# Reading an Interface: A Minibinder on a Chalcone Isomerase Domain-Containing Protein

The binder covers a patch of its target where a greasy strip is flanked by positive charge and bordered by a loop rich in hydrogen-bonding groups. The target is a chalcone isomerase domain-containing protein from Tepidiphilus; the binder is a 65-residue minibinder. All structures here, and the effect of every sequence change, are computed by a structure prediction model, not measured in the laboratory.

Target sequence: MNTLRRWMLILCGLSCFGSLAWGGEGQGEFAPTLEREGQVLVRNGSGVRTRLVFDVYAIALYLPQRAETAEAALSSPPPRVIAIRLLRRLDGRTFVEALWEGLEKNHAPDALAPFRDPLARLRAAMAAAGEMKAGTAVEITENLHGETSILVDGQALMEPVREPGFFPVLLAIWLGPSPAQESLKGALVGR

Starting binder sequence: MSPAEQTYQEILAEYRAKRAAGATRAELEAEFLRTWERSARENTDFTAEDEEIMYRAHRELFGPQ

On the target, L52, V53 and F54 form the greasy strip. R49 and R51 lie beside it on a strand, with R88 and R89 on a nearby loop. Another stretch, S178 to S183, runs from loop into helix, and the helix residues E101 and K105 complete the edge.

The starting binder meets this surface with three helices. In helix 1, I11 and Y15 pack on the greasy strip, while E10 and E14 form salt bridges with the target's loop arginines. In helix 2, F32 and T35 pack on target V53, R38 packs on T50, S39 hydrogen-bonds to the backbone of L52, and E42 bonds with E182 and S183. The following loop, N43 to F46, bonds along the target's edge, and D50 and M54 in helix 3 close over R51, L52 and V53.

## 1. T44N

Problem: Position 44 is in the binder's loop after helix 2. Does the T44N variant hold on to the target more tightly?

Solution: Seemingly yes; the prediction favors it, and it becomes the current lead. T44 already bonds through its backbone to target K105 and A180, and through its side chain to the backbone of P179. N44 keeps all of these and adds a hydrogen bond to target E182. Asparagine's polar amide probably suits this polar edge. Binder R38 also gains a hydrogen bond to the backbone of L52.

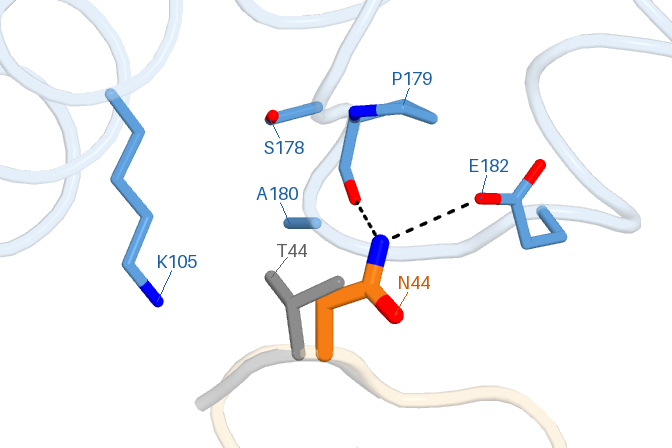
T44N in close-up, with the old side chain gray, the new one orange and target residues K105, S178, P179, A180 and E182 blue. These views use one predicted model apiece and draw its polar contacts as dashes; the text counts only contacts that most of the models share.

## 2. D45E

Problem: Next along the loop is D45, also acidic after the mutation but one carbon longer. If we make D45E, do we lose affinity?

Solution: Yes, predicted affinity falls, and the T44N design remains the current lead. D45 forms salt bridges with target R49 and R51. E45 keeps only the one to R49 and packs on target E101, a residue of the same charge. That lost pairing and the closeness to E101 plausibly explain the result. Binder N44 also loses its hydrogen bond to E182.

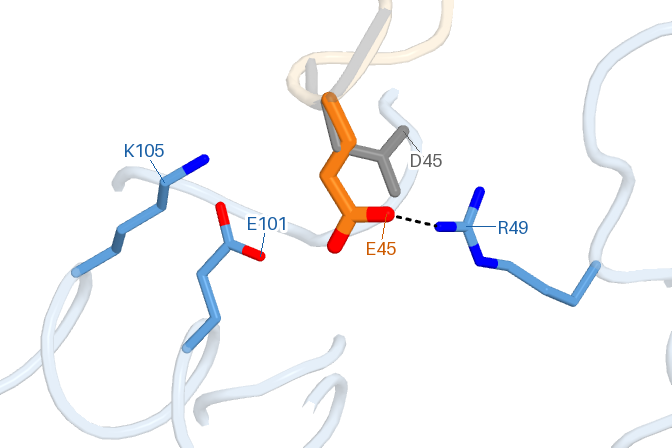
D45E in close-up, the old binder laid onto the new pose, with target residues R49, E101 and K105.

## 3. Y15M + S39L + N43I + N44M

Problem: This variant replaces an aromatic residue in helix 1 and polar residues in helix 2 and the loop with greasy, non-aromatic ones. Pick the right word for its binding: stronger or weaker?

Solution: Weaker, and by a large margin in the prediction; the current lead stays. In the lead, Y15 packs on target V53, S39 and N43 hydrogen-bond to the backbones of L52 and T50, and N44 bonds with K105, P179, A180 and E182. The model cannot place the variant reliably, so its new contacts cannot be read. Losing so many polar side chains probably hurts, but the mutations come together and none can be blamed alone.

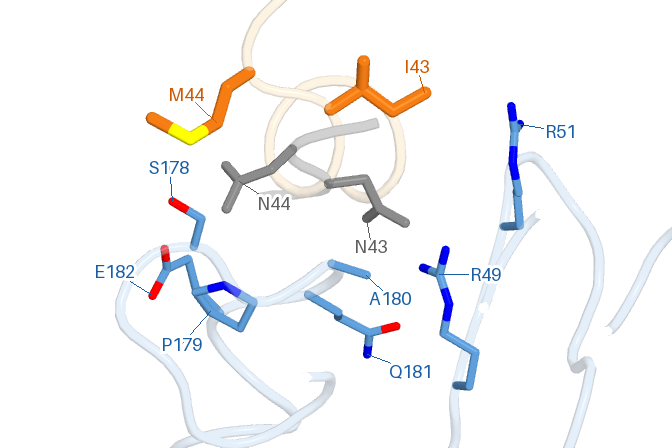
N44M and N43I in close-up, the variant laid onto the earlier design's pose, with target residues R49, R51, S178, P179, A180, Q181 and E182.

## 4. T35N

Problem: Position 35 is in helix 2, facing the greasy strip. Does the T35N variant hold on to the target more tightly?

Solution: Seemingly yes; it is predicted to bind better and becomes the current lead. The contact at the position itself does not explain why, since T35 and N35 both pack on target V53. The visible change is at binder N44, which trades its bond to E182 for one to the backbone of S178 and now packs on P179 and A180. That closer fit may contribute.

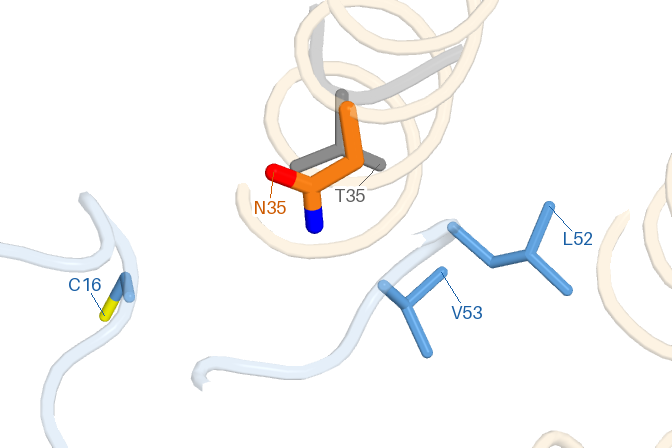
T35N in close-up, with target residues C16, L52 and V53.

## 5. N43D

Problem: N43 opens the binder's loop, near the target's strand arginines. If we make N43D, do we lose affinity?

Solution: Yes, the model expects affinity to fall, so the T35N design stays in the lead. N43 hydrogen-bonds to target R49 and to the backbone of T50. D43 turns the first into a salt bridge but drops the second. Binder S39, E42 and N44 also lose hydrogen bonds to the backbones of L52, S183 and S178. The added charge seemingly does not repay those losses in this setting.

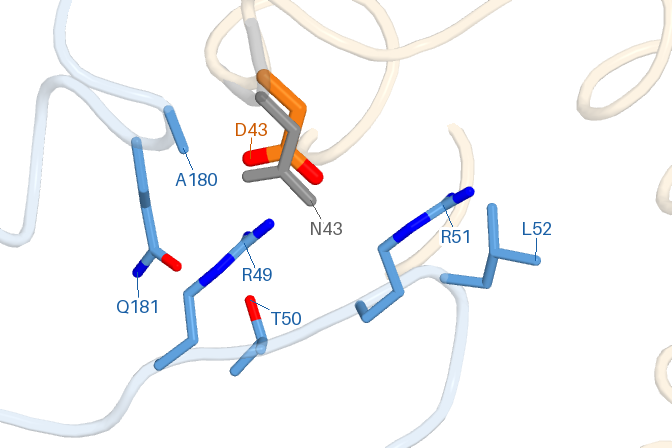
N43D in close-up, with target residues R49, T50, R51, L52, A180 and Q181.

## 6. D45E

Problem: The D45E mutation returns, now on a lead that carries N35 as well as N44. Pick the right word for the variant's binding: stronger or weaker?

Solution: Weaker, by the prediction, and the lead is unchanged. D45 again pairs with target R49 and R51, while E45 pairs with R49 alone. With N43 beside it, the longer acid again gives up R51, and the lost charge pairing is the likely cost.

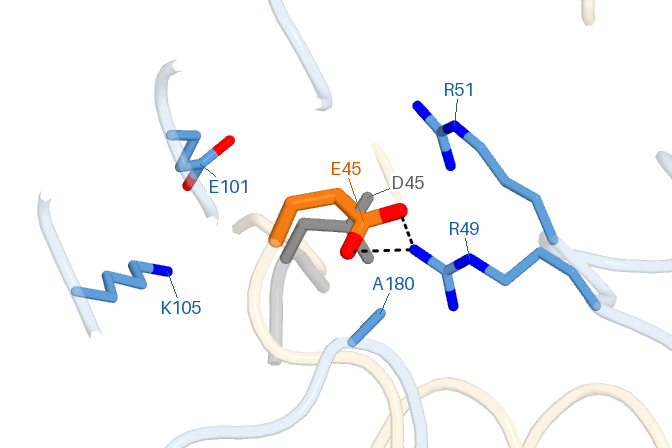
D45E in close-up, with target residues R49, R51, E101, K105 and A180.

## 7. E10D + E31A + R34L + D50T

Problem: These mutations shorten an acid in helix 1, replace two charged residues in helix 2 and remove an acid from helix 3. Does the variant hold on to the target more tightly?

Solution: Seemingly not; its predicted grip loosens greatly, and the current lead stays. E10 packs on target F54 and forms salt bridges with R88 and R89; D10 keeps only the packing. D50 pairs with R51 and packs on L52; T50 in the binder keeps only the packing. Binder E14 picks up F54 and R88, apparently without making up the difference. Positions 31 and 34 have no steady target contact before or after. Lost charge pairing is a reasonable suspect, though no single mutation is isolated.

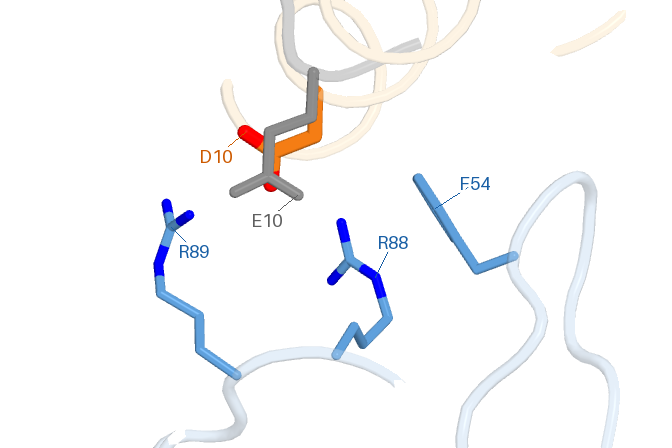
E10D in close-up, with target residues F54, R88 and R89.

## 8. N44P

Problem: Proline now replaces the asparagine in the middle of the binder's loop. If we make N44P, do we lose affinity?

Solution: Yes, affinity is predicted to fall, and the lead is kept. N44 bonds with target K105, S178, P179 and A180 and packs along the same edge. P44 makes none of those hydrogen bonds and only grazes K105, P179 and A180. Proline's side chain has no polar group to replace the amide, which probably accounts for part of the loss.

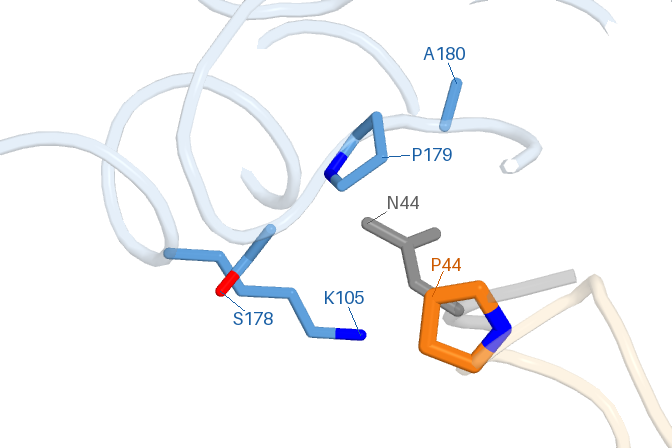
N44P in close-up, with target residues K105, S178, P179 and A180.

## 9. N35L + E42Q + D45I + F46I

Problem: This variant puts greasy residues at 35, 45 and 46 and a neutral amide at 42, where helix 2 ends. Pick the right word for its binding: stronger or weaker?

Solution: Weaker, as modelled, so the current lead stands. L35 still packs on target V53. Q42 swaps E42's bonds with E182 and S183 for one to T50. I45 loses the salt bridges to R49 and R51 and packs on K105, while I46 touches L52 far less than F46 does. The binder also shifts on the target, and N44 loses bonds to K105 and S178. Losing the acid at 45 likely matters, but the shared changes prevent a firm assignment.

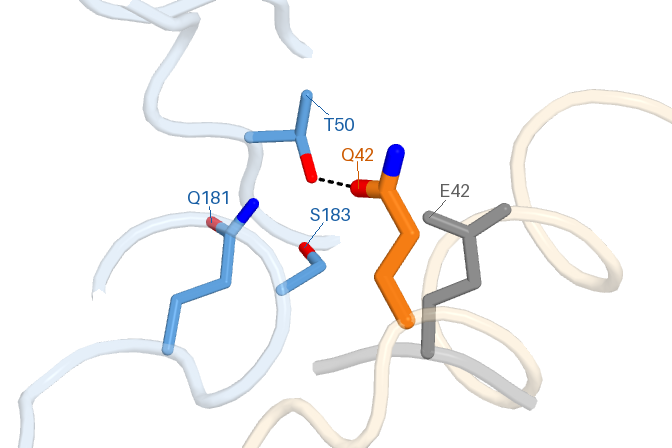
E42Q in close-up, the old binder laid onto the new pose, with target residues T50, Q181 and S183.

## 10. E14L + A23G + N43D + D45E

Problem: Here N43D and D45E appear together, joined by a greasy residue in helix 1 and a glycine in a loop away from the target. Does the variant hold on to the target more tightly?

Solution: Seemingly yes; the model predicts better binding, and this becomes the current lead. E14 has no steady contact in the previous lead, whereas L14 packs on target V53 and F54. D43 and E45 each form salt bridges with both R49 and R51, and E45 also packs on R51. G23 touches nothing steadily. A greasy side chain on a greasy strip and acids beside arginines are both sensible matches, but the gain belongs to the set, not to any one member.

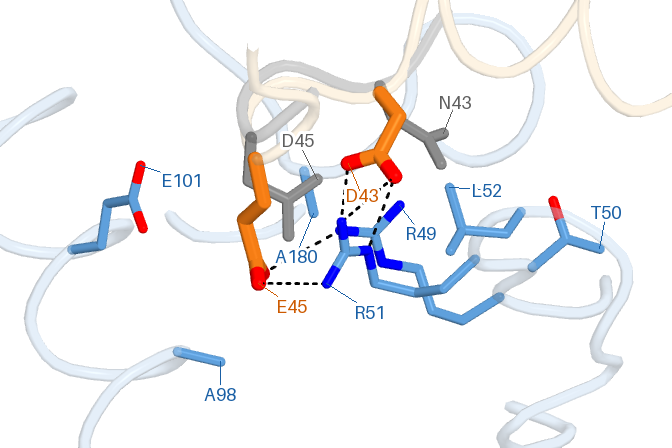
D45E and N43D in close-up, with target residues R49, T50, R51, L52, A98, E101 and A180.

## 11. E42R

Problem: Position 42, near the end of helix 2, changes from negative to positive. If we make E42R, do we lose affinity?

Solution: Yes, predicted affinity falls sharply, and the lead stays. E42 hydrogen-bonds to and packs on target Q181 and S183; R42 keeps only a bond to S183. The binder shifts, and N44 loses bonds to K105, S178 and P179. The larger, oppositely charged side chain probably does not fit the role glutamate plays here.

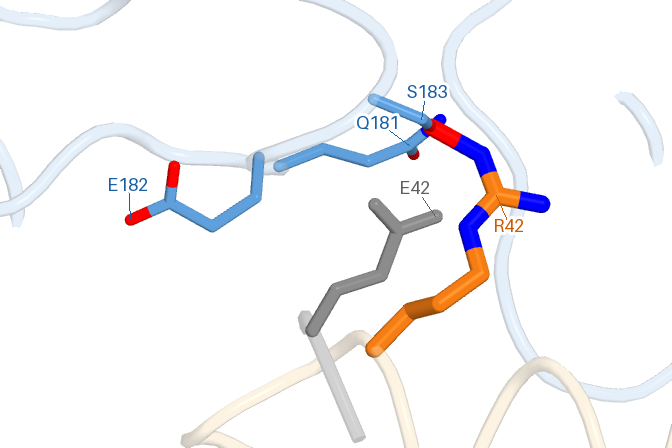
E42R in close-up, with target residues Q181, E182 and S183.

## 12. E45D

Problem: Position 45 goes back to the shorter acid, this time with D43 as its neighbor. Pick the right word for the E45D variant's binding: stronger or weaker?

Solution: Weaker, in the model's view, and the current lead is unchanged. D45 keeps salt bridges with target R49 and R51 but loses E45's packing on R51. Binder D43 lets go of R51, and E42 loses Q181. With D43 present, the longer acid seems to cover the arginine better.

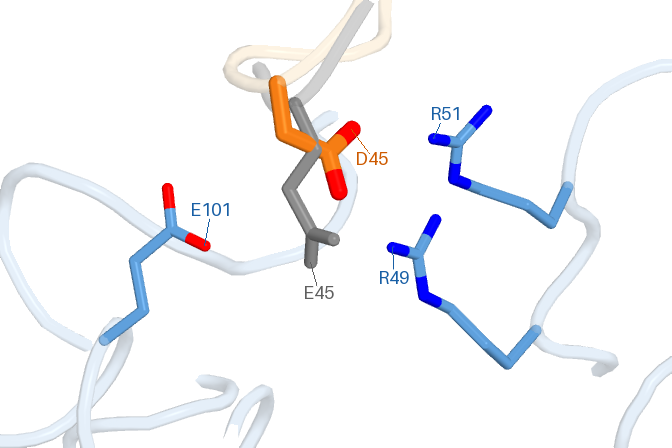
E45D in close-up, the old binder laid onto the new pose, with target residues R49, R51 and E101.

## 13. S39N

Problem: S39 is a small polar residue in helix 2, close to the greasy strip. Does the S39N variant hold on to the target more tightly?

Solution: Seemingly not; its predicted grip loosens, and the lead stays. N39 keeps the hydrogen bond to the backbone of target L52 and even packs on that residue. Meanwhile N44 loses its bond to S178 and its packing on A180, and E45 loses its packing on R51. The bulkier side chain may disturb these neighbors.

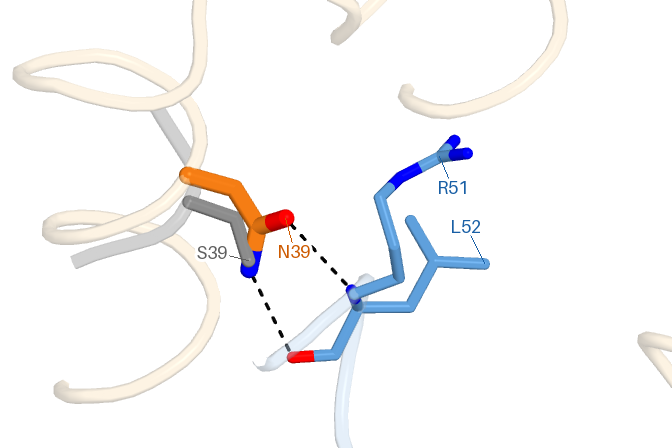
S39N in close-up, with target residues R51 and L52.

## 14. F46Y

Problem: Position 46 ends the contacting loop, and the mutation adds a hydroxyl to its aromatic ring. If we make F46Y, do we lose affinity?

Solution: No, affinity is predicted to be about the same, so the current lead is kept. F46 and Y46 both pack on target L52. The aromatic ring is preserved, and the hydroxyl brings no new contact, which fits the flat result.

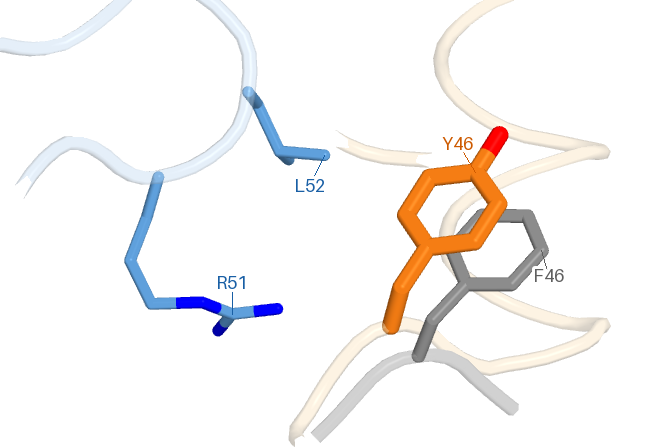
F46Y in close-up, with target residues R51 and L52.

## 15. R38F

Problem: R38 is a long, positive residue in helix 2. Pick the right word for the R38F variant's binding: stronger or weaker?

Solution: Weaker, according to the prediction, and the lead holds. R38 hydrogen-bonds to and packs on target T50; F38 packs on Q181 instead. Binder E42 loses its contacts with Q181, and L14 no longer packs on V53. Phenylalanine cannot replace arginine's polar contact, a likely part of the cost.

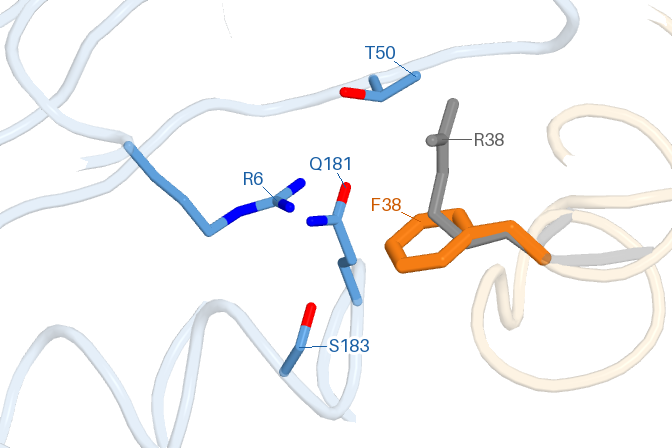
R38F in close-up, the old binder laid onto the new pose, with target residues R6, T50, Q181 and S183.

## 16. R38E

Problem: The same helix 2 position now receives a shorter side chain of opposite charge. Does the R38E variant hold on to the target more tightly?

Solution: Seemingly not; its grip is predicted to loosen, and the current lead remains. E38 has no steady target contact, so both the bond to T50 and the packing on it are gone. The binder shifts, and N44 loses its bond to S178 and its packing on A180. The shorter side chain probably falls short of what arginine reaches.

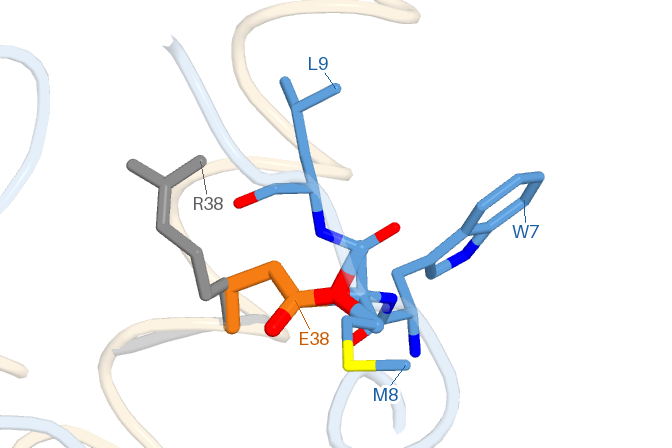
R38E in close-up, the old binder laid onto the new pose, with target residues W7, M8 and L9.

## The final design

The strongest predicted binder is the variant from section 10, which also carries the earlier T44N and T35N. It is predicted to bind far better than the starting design, with a confidently modelled interface.

Final binder sequence: MSPAEQTYQEILALYRAKRAAGGTRAELEAEFLRNWERSAREDNEFTAEDEEIMYRAHRELFGPQ

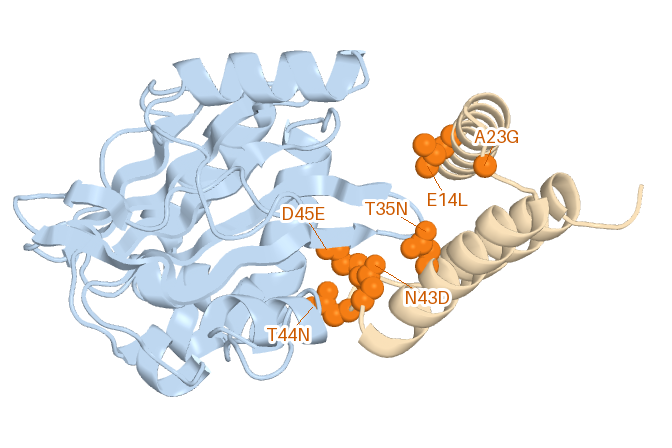
The whole final complex, with the target pale blue, the binder pale orange and the side chains that differ from the start shown as orange spheres.

## What this target wants from a binder

The predictions favor a greasy face over target L52, V53 and F54. Binder I11, F32 and M54 supply it but are never varied; Y15 and L14 join them, though both are tested only in combinations. Position 46 seems to want an aromatic ring, with phenylalanine and tyrosine about equal.

Beside that strip, target R49 and R51 call for acids, and the neighbors must be chosen together. With N43, aspartate is favored at 45; with D43, glutamate is. D43 alone is unfavorable in the earlier lead. Acids at 10 and 50 also look worth keeping for their arginine pairings, though their losses are tested only together.

Along the target's 178 to 183 edge, the predictions favor asparagine at 44 over threonine or proline, and glutamate at 42, with arginine there strongly disfavored. In helix 2, they favor arginine at 38, serine at 39 and asparagine over threonine at 35, the last for reasons the contacts leave unclear. Above all, avoid trading the polar and acidic side chains at this edge for greasy ones, and avoid judging a mutation apart from its neighbors.